# Minibinder mutations against a BPSL0067 family protein

The target is a BPSL0067 family protein from Massilia.

Target sequence: MSFVYHGALFLENKPKVDGGECARLIQNLLPWVGHTSRWQPGENVIDVLASGRQIEQGTAIATFVDGRYPTYGHRHAALFLWPITSCTFDPKTGQCKIMAIKMMDQWNPHPGAHFKKDHISSRDVLPYGKNAAAWPISDNASMFYIIE

Starting binder: SREALRERLPAVVEQFEGVREAIRENGAESAAARALEREILRLIREVRDENAYDPEIFEEIHEKLQEYLAHLR

Folding the sequences together gives this model.
Amino acid sequence: MSFVYHGALFLENKPKVDGGECARLIQNLLPWVGHTSRWQPGENVIDVLASGRQIEQGTAIATFVDGRYPTYGHRHAALFLWPITSCTFDPKTGQCKIMAIKMMDQWNPHPGAHFKKDHISSRDVLPYGKNAAAWPISDNASMFYIIE
Amino acid sequence: SREALRERLPAVVEQFEGVREAIRENGAESAAARALEREILRLIREVRDENAYDPEIFEEIHEKLQEYLAHLR
Repeated sequence: MSFVYHGALFLENKPKVDGGECARLIQNLLPWVGHTSRWQPGENVIDVLASGRQIEQGTAIATFVDGRYPTYGHRHAALFLWPITSCTFDPKTGQCKIMAIKMMDQWNPHPGAHFKKDHISSRDVLPYGKNAAAWPISDNASMFYIIE
Repeated sequence: SREALRERLPAVVEQFEGVREAIRENGAESAAARALEREILRLIREVRDENAYDPEIFEEIHEKLQEYLAHLR
């Protein structure tokens, strides 16, 4: 069972909520998603998209390690918006490549971080593969799963 | 670790080449996109040729790849 916030696109440039942490956005908008300790990984986002299936706009997604949303280290939660694709016009193959996913999120930058995150905003995240070593998993679309 | 960073480079190059080809195929190669292409190539070569496996360089490549991808639309 997945969790969907249908107003996700309209969050762009809205003030951050509940102190600005990434998981708090999901919990604020979808209270029945529960505490992060109960979150379970559904299907991998890139795998679903690569299979030709769609993910509903506003679906809650997160990074998971060993089947759990981490309590330490790199972790992220967001609302899926849509894939960024590049398609060939070859009618024989109909090939579309998943270049990135667009997600709606918030977070609080760490001291010294280059990035600003002053509001809830959307961003594109590229898929570097599930086995790309030492990526910060929040910057790798391949590490996102549907929250169940 | 530096070994983990070395393992990142092939994935970075693969994604950059994919985005570059998509931009070219869609006719989206503006002056700003070409400038981003040059900068990303410079950073990749710095890592590959200068053995500069540094997290900050990979962070900069990530940022520039996101900006570069935005030209694809």

All structures and outcomes here are computed by a structural model and, though plausible, have not been confirmed by measurement.

## Helices 1 and 3 at target Met99, Asp124 and Trp135

Trial 1 mutates Val19 to Leu in binder helix 1, and predicted affinity falls sharply from the starting baseline. Val19 rests against target Met99, whereas the variant cannot be placed reliably. The contacts do not explain why so modest a hydrophobic change costs so much.

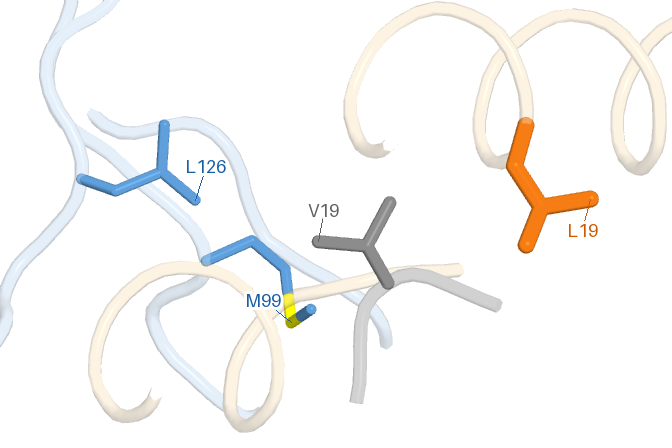
Val19 to Leu, overlaid on the baseline pose near Met99 and Leu126, with the old side chain gray, the new one orange and target residues blue. These views use one predicted model apiece and draw its polar contacts as dashes; a bond that most other predictions lack is treated as absent in the text.

In trial 2, Gln66 to Ala in helix 3 is predicted to be strongly deleterious. The glutamine hydrogen-bonds to the backbone of target Asp124, which a methyl group cannot do. No dependable binding mode remains, suggesting that this bond helps anchor the helix.

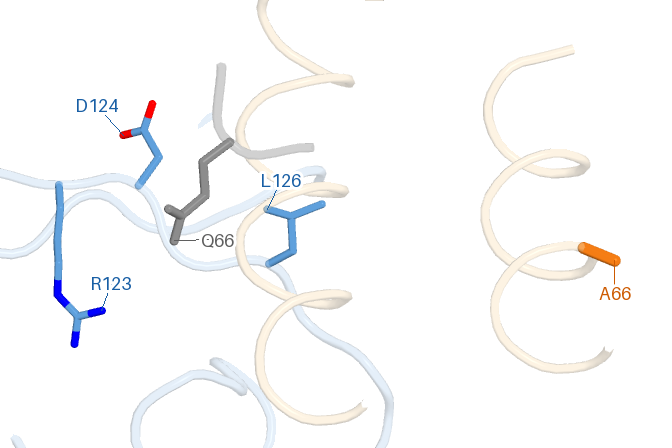
Gln66 to Ala, overlaid on the baseline pose near target Arg123, Asp124 and Leu126.

Trial 3 combines Val12 to Ala in helix 1 with His71 to Phe in helix 3, and predicted binding is improved. Ala12 keeps valine's contact with target Trp135, while neither residue at 71 steadily touches the target. Binder Glu25 and Asn26 gain hydrogen bonds to target Thr88 and Ser86, respectively, and binder Leu65 reaches target Leu126. The binder may sit more snugly, though neither mutation can be credited alone. Both enter the baseline.

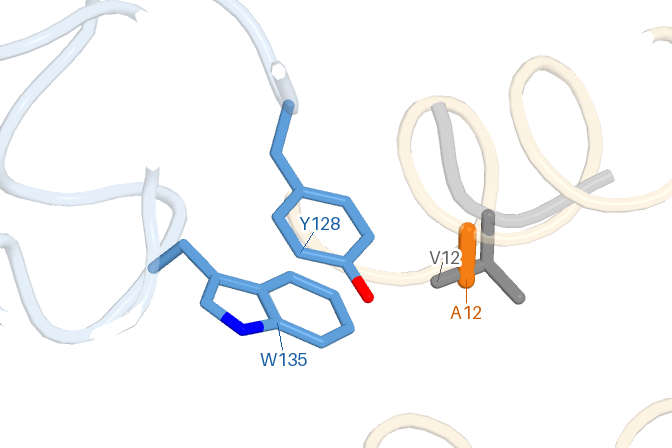
Val12 to Ala, with target Tyr128 and Trp135.

## The interface margins and helix 2

Trial 4, Glu7 to Ala in helix 1, leaves predicted binding unchanged. A hydrogen bond to target Asn131 gives way to nonpolar contact with target Ala134, apparently an even trade. The baseline keeps glutamate.

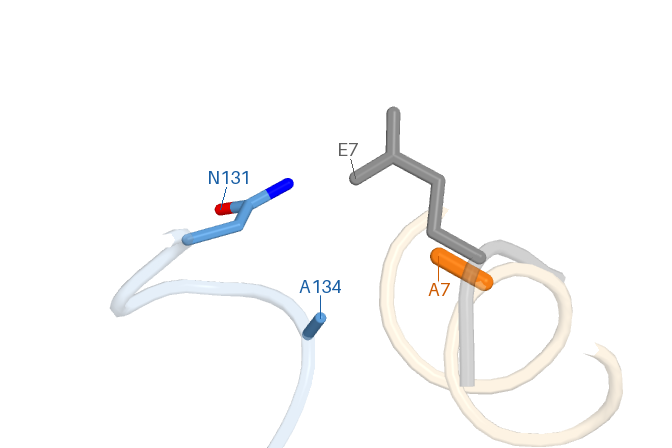
Glu7 to Ala, with target Asn131 and Ala134.

Glu46 to Arg, in trial 5, is predicted to be neutral and is not adopted. Neither side chain makes lasting target contact from this helix 2 position, which probably explains why reversing the charge matters little.

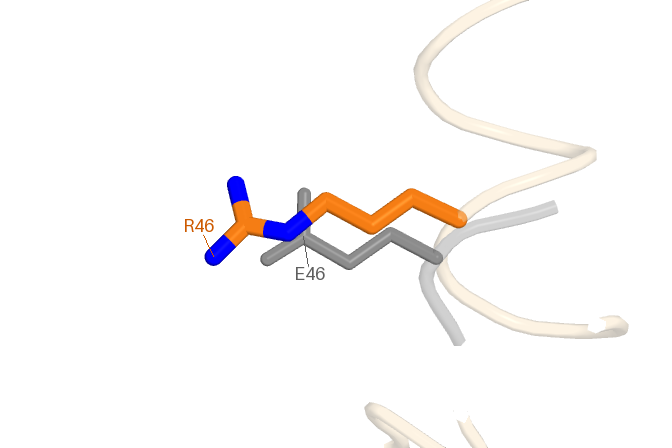
Glu46 to Arg, with no target residue close enough to draw.

With Ala22 to Val in helix 1, trial 6, predicted affinity falls. Alanine lies against target Met99; valine also reaches target Ser86, and binder Asn26 loses its hydrogen bond to that serine. The branched side chain may crowd this spot, and alanine stays.

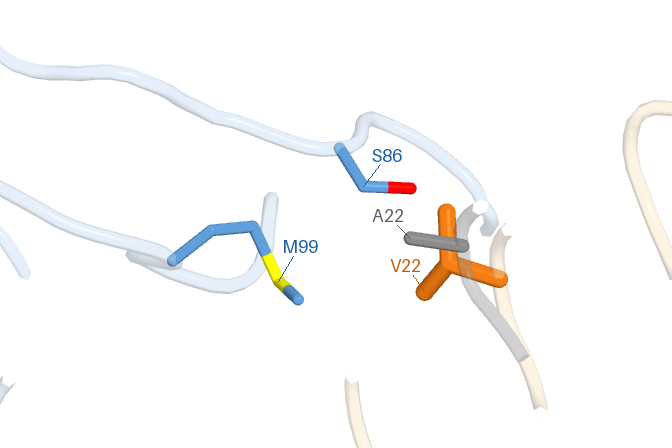
Ala22 to Val, with target Ser86 and Met99.

## The target surface from Asp124 to Pro136

Trial 7 pairs Gln15 to Glu in helix 1 with Leu69 to Met in helix 3, and predicted binding is greatly reduced. In the baseline, Gln15 contacts target Pro127 and Tyr128 and hydrogen-bonds to the Pro127 backbone, while Leu69 touches target Asp124. The variant's placement is uncertain. A charge at 15 may be costly to bury, but the methionine could also be responsible.

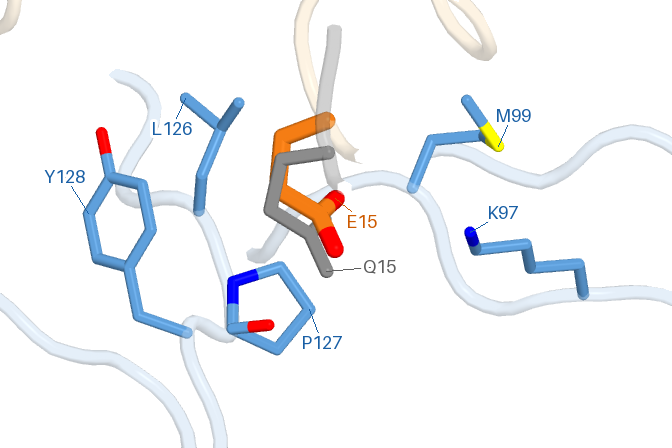
Gln15 to Glu, with target Leu126, Pro127 and Tyr128.

In trial 8, Gln66 to Phe lowers predicted affinity steeply. The ring cannot supply the hydrogen bond from helix 3 to the target Asp124 backbone, and no clear complex emerges. Since small and large nonpolar replacements both fare badly, the amide is probably what matters.

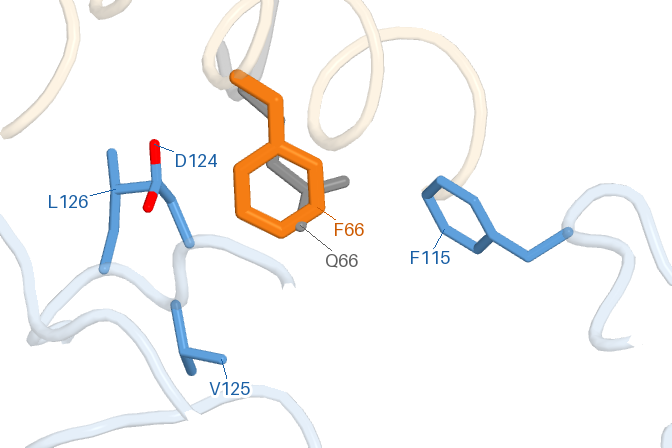
Gln66 to Phe, with target Phe115, Asp124 and Leu126.

Trial 9 changes Glu7 to Lys in helix 1, and predicted affinity holds steady. The bond to target Asn131 disappears and lysine only grazes target Ala134, while binder Glu59 gains contact with target His114. Position 7 appears indifferent to charge, and the baseline stands.

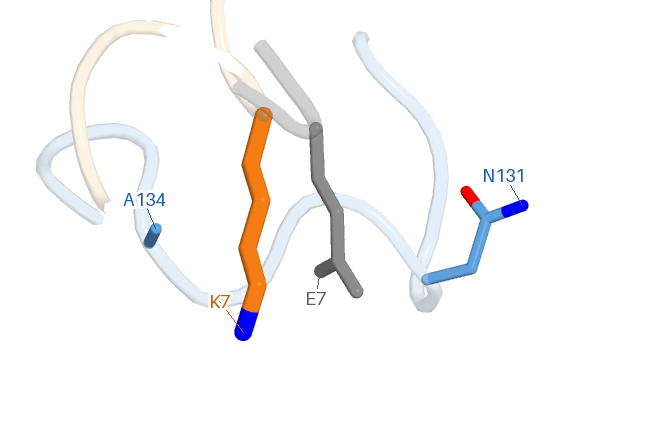
Glu7 to Lys, with target Asn131 and Ala134.

Arg8 to Val in helix 1 and Leu69 to Tyr in helix 3, made together in trial 10, are predicted to be highly deleterious. Valine still touches target Ala134 and Trp135, but loses arginine's hydrogen bond to the Ala134 backbone and its contact with Pro136. Tyrosine adds a hydrogen bond to target Asp124 and spreads onto Ile84, Ala100 and Leu126. Elsewhere, binder Ala4 and Leu5 gain contacts while Ala12, Asn26 and Leu65 lose some. The lost arginine bond or the bulky ring may shift the binder unfavorably, and neither mutation is kept.

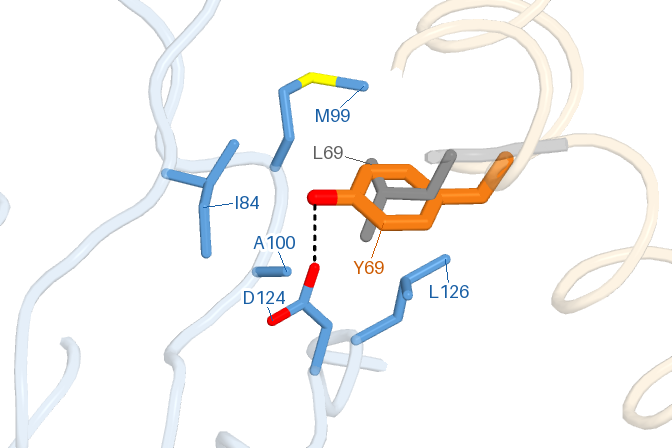
Leu69 to Tyr, with target Ile84, Ala100, Asp124 and Leu126.

Trial 11 makes Phe58 to Val and Leu65 to Ala, both in helix 3, and predicted binding is much reduced. Phe58 covers target Trp135, and Leu65 meets target Leu126 and Tyr128. With both shortened, the model finds no trustworthy arrangement. Lost hydrophobic burial is a likely cause, though the two effects cannot be separated.

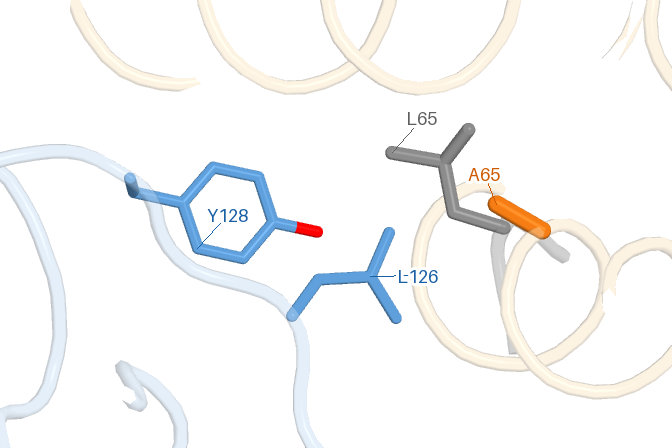
Leu65 to Ala, with target Leu126 and Tyr128.

## The target's Met99 strand and neighboring loops

Trial 12 repeats Val19 to Leu in helix 1, and predicted affinity rises. Leucine preserves the contact with target Met99, which binder Leu72 now joins. Binder Glu59 meets target His114, while binder Leu65 leaves target Leu126. Fuller nonpolar coverage of the methionine may explain the gain. The only sequence differences from trial 1 are Ala12 and Phe71, so the mutation's effect evidently depends on its background. Leu19 joins the baseline.

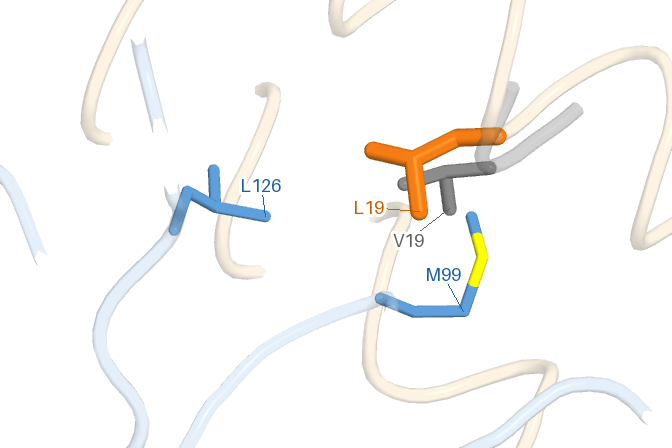
Val19 to Leu, with target Met99 and Leu126.

In trial 13, Glu21 to Asp with Glu25 to Lys, both in helix 1, leaves predicted binding essentially unchanged. Neither acid at 21 has a steady partner in this comparison. Lys25 merely brushes target Thr88, to which glutamate hydrogen-bonds, and the bond from binder Asn26 to target Ser86 also goes. These peripheral bonds seem dispensable, and the baseline is retained.

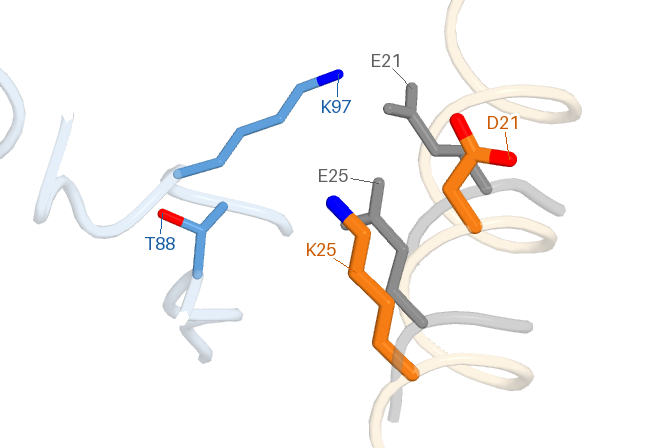
Glu21 to Asp and Glu25 to Lys, with target Thr88 and Lys97.

Trial 14, Glu59 to Met in helix 3, is predicted to be neutral and is not carried forward. Glutamate touches and hydrogen-bonds to target His114, whereas methionine only skims His114 and Phe115. This loop contact apparently contributes little.

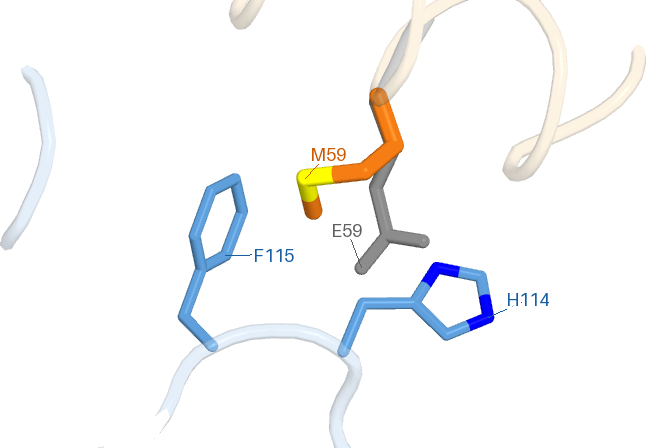
Glu59 to Met, with target His114 and Phe115.

## Around target Tyr128 and Trp135

For Phe58 to Trp in helix 3, trial 15, predicted binding is reduced. Either ring lies against target Trp135, but binder Leu69 loses contact with target Leu126. The larger indole may nudge the helix out of position, so phenylalanine remains.

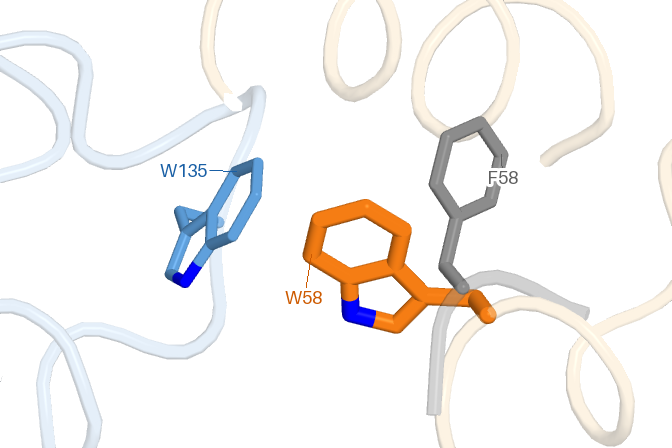
Phe58 to Trp, with target Trp135.

Trial 16 mutates Gln15 to Val in helix 1 and is predicted to be beneficial. Valine gives up the contact and backbone hydrogen bond with target Pro127, keeps Tyr128 and adds Leu126. Binder Gln66 also reaches Leu126 and binder Glu7 bonds to target Asn131, while binder Glu59 and His62 lose contact with target His114 and Phe115, respectively. A compact hydrophobic group seems to suit this leucine and tyrosine surface better than an amide. Val15 enters the baseline.

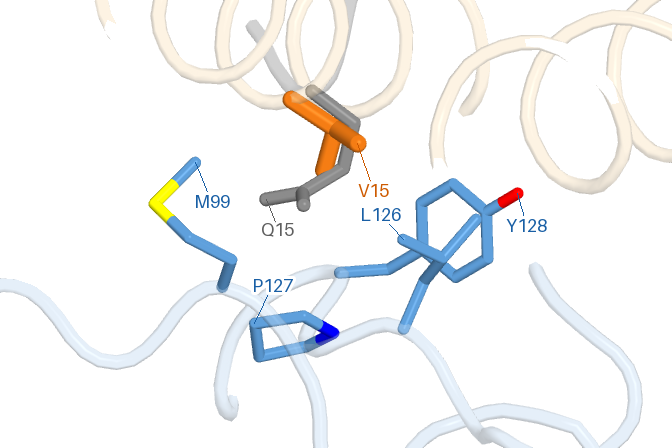
Gln15 to Val, with target Leu126, Pro127 and Tyr128.

Trial 17 combines Arg8 to Met in helix 1 with His62 to Ile in helix 3, and predicted affinity falls markedly. Arg8 hydrogen-bonds to the target Ala134 backbone and leans on Trp135; His62 hydrogen-bonds to target Tyr128 and touches Trp135 and Asp139. Neither replacement side chain can form those bonds, which may explain why the variant has no well-defined placement. Their separate effects are unknown, and both are discarded.

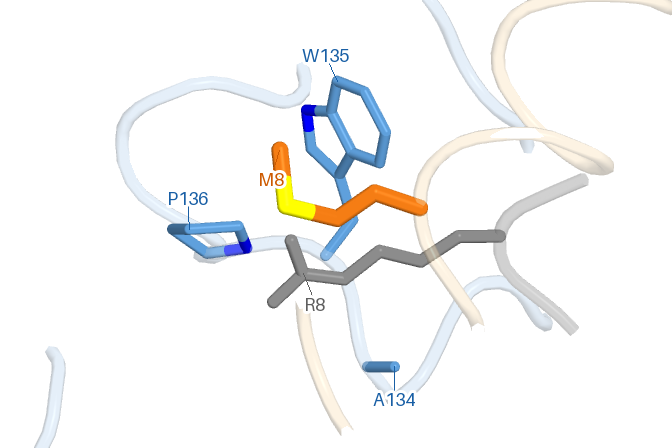
Arg8 to Met, with target Ala134, Trp135 and Pro136.

## The complete interface

The best design, from trial 16, carries Val12 to Ala, Gln15 to Val, Val19 to Leu and His71 to Phe. Its predicted binding is far better than that of the starting design, and its interface is modelled with confidence.

Final binder: SREALRERLPAAVEVFEGLREAIRENGAESAAARALEREILRLIREVRDENAYDPEIFEEIHEKLQEYLAFLR

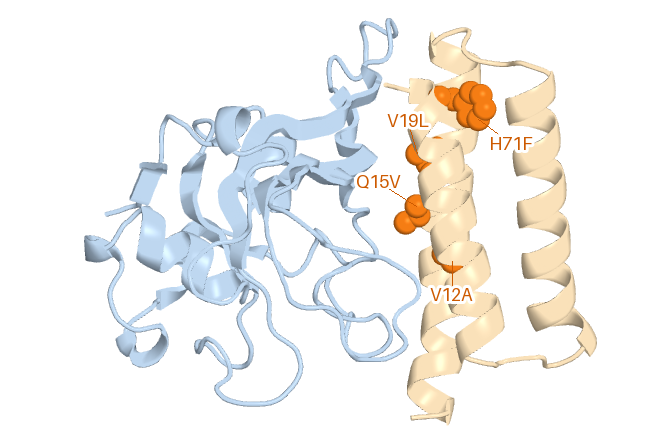
The final complex, with the target pale blue, the binder pale orange and side chains that differ from the start as orange spheres.

The predictions favor nonpolar side chains of well-matched size on binder helices 1 and 3. Val15 and Leu65 cover the target's Leu126 and Tyr128 patch, Phe58 meets target Trp135, and Leu69 touches target Ala100 and Asp124. Target Met99 is covered by binder Ala22, Leu72 and Leu19, the last favored only alongside Ala12 and Phe71.

They also favor keeping certain polar side chains. The clearest case is binder Gln66, bonded to the target Asp124 backbone. Binder Arg8, at the target Ala134 backbone, and His62, at target Tyr128, look valuable too, although they are changed only in paired mutations, as are Leu65 and Leu69. The final model's salt bridges, from binder Glu21 to target Lys97 and binder Arg73 to target Asp124, are of unproven value. Binder positions 7, 25, 46 and 59 tolerate the changes tried.

The predictions disfavor extra bulk at binder positions 22 and 58, shrinking 58 and 65 together, nonpolar replacements for Gln66 and, less certainly, a negative charge at 15.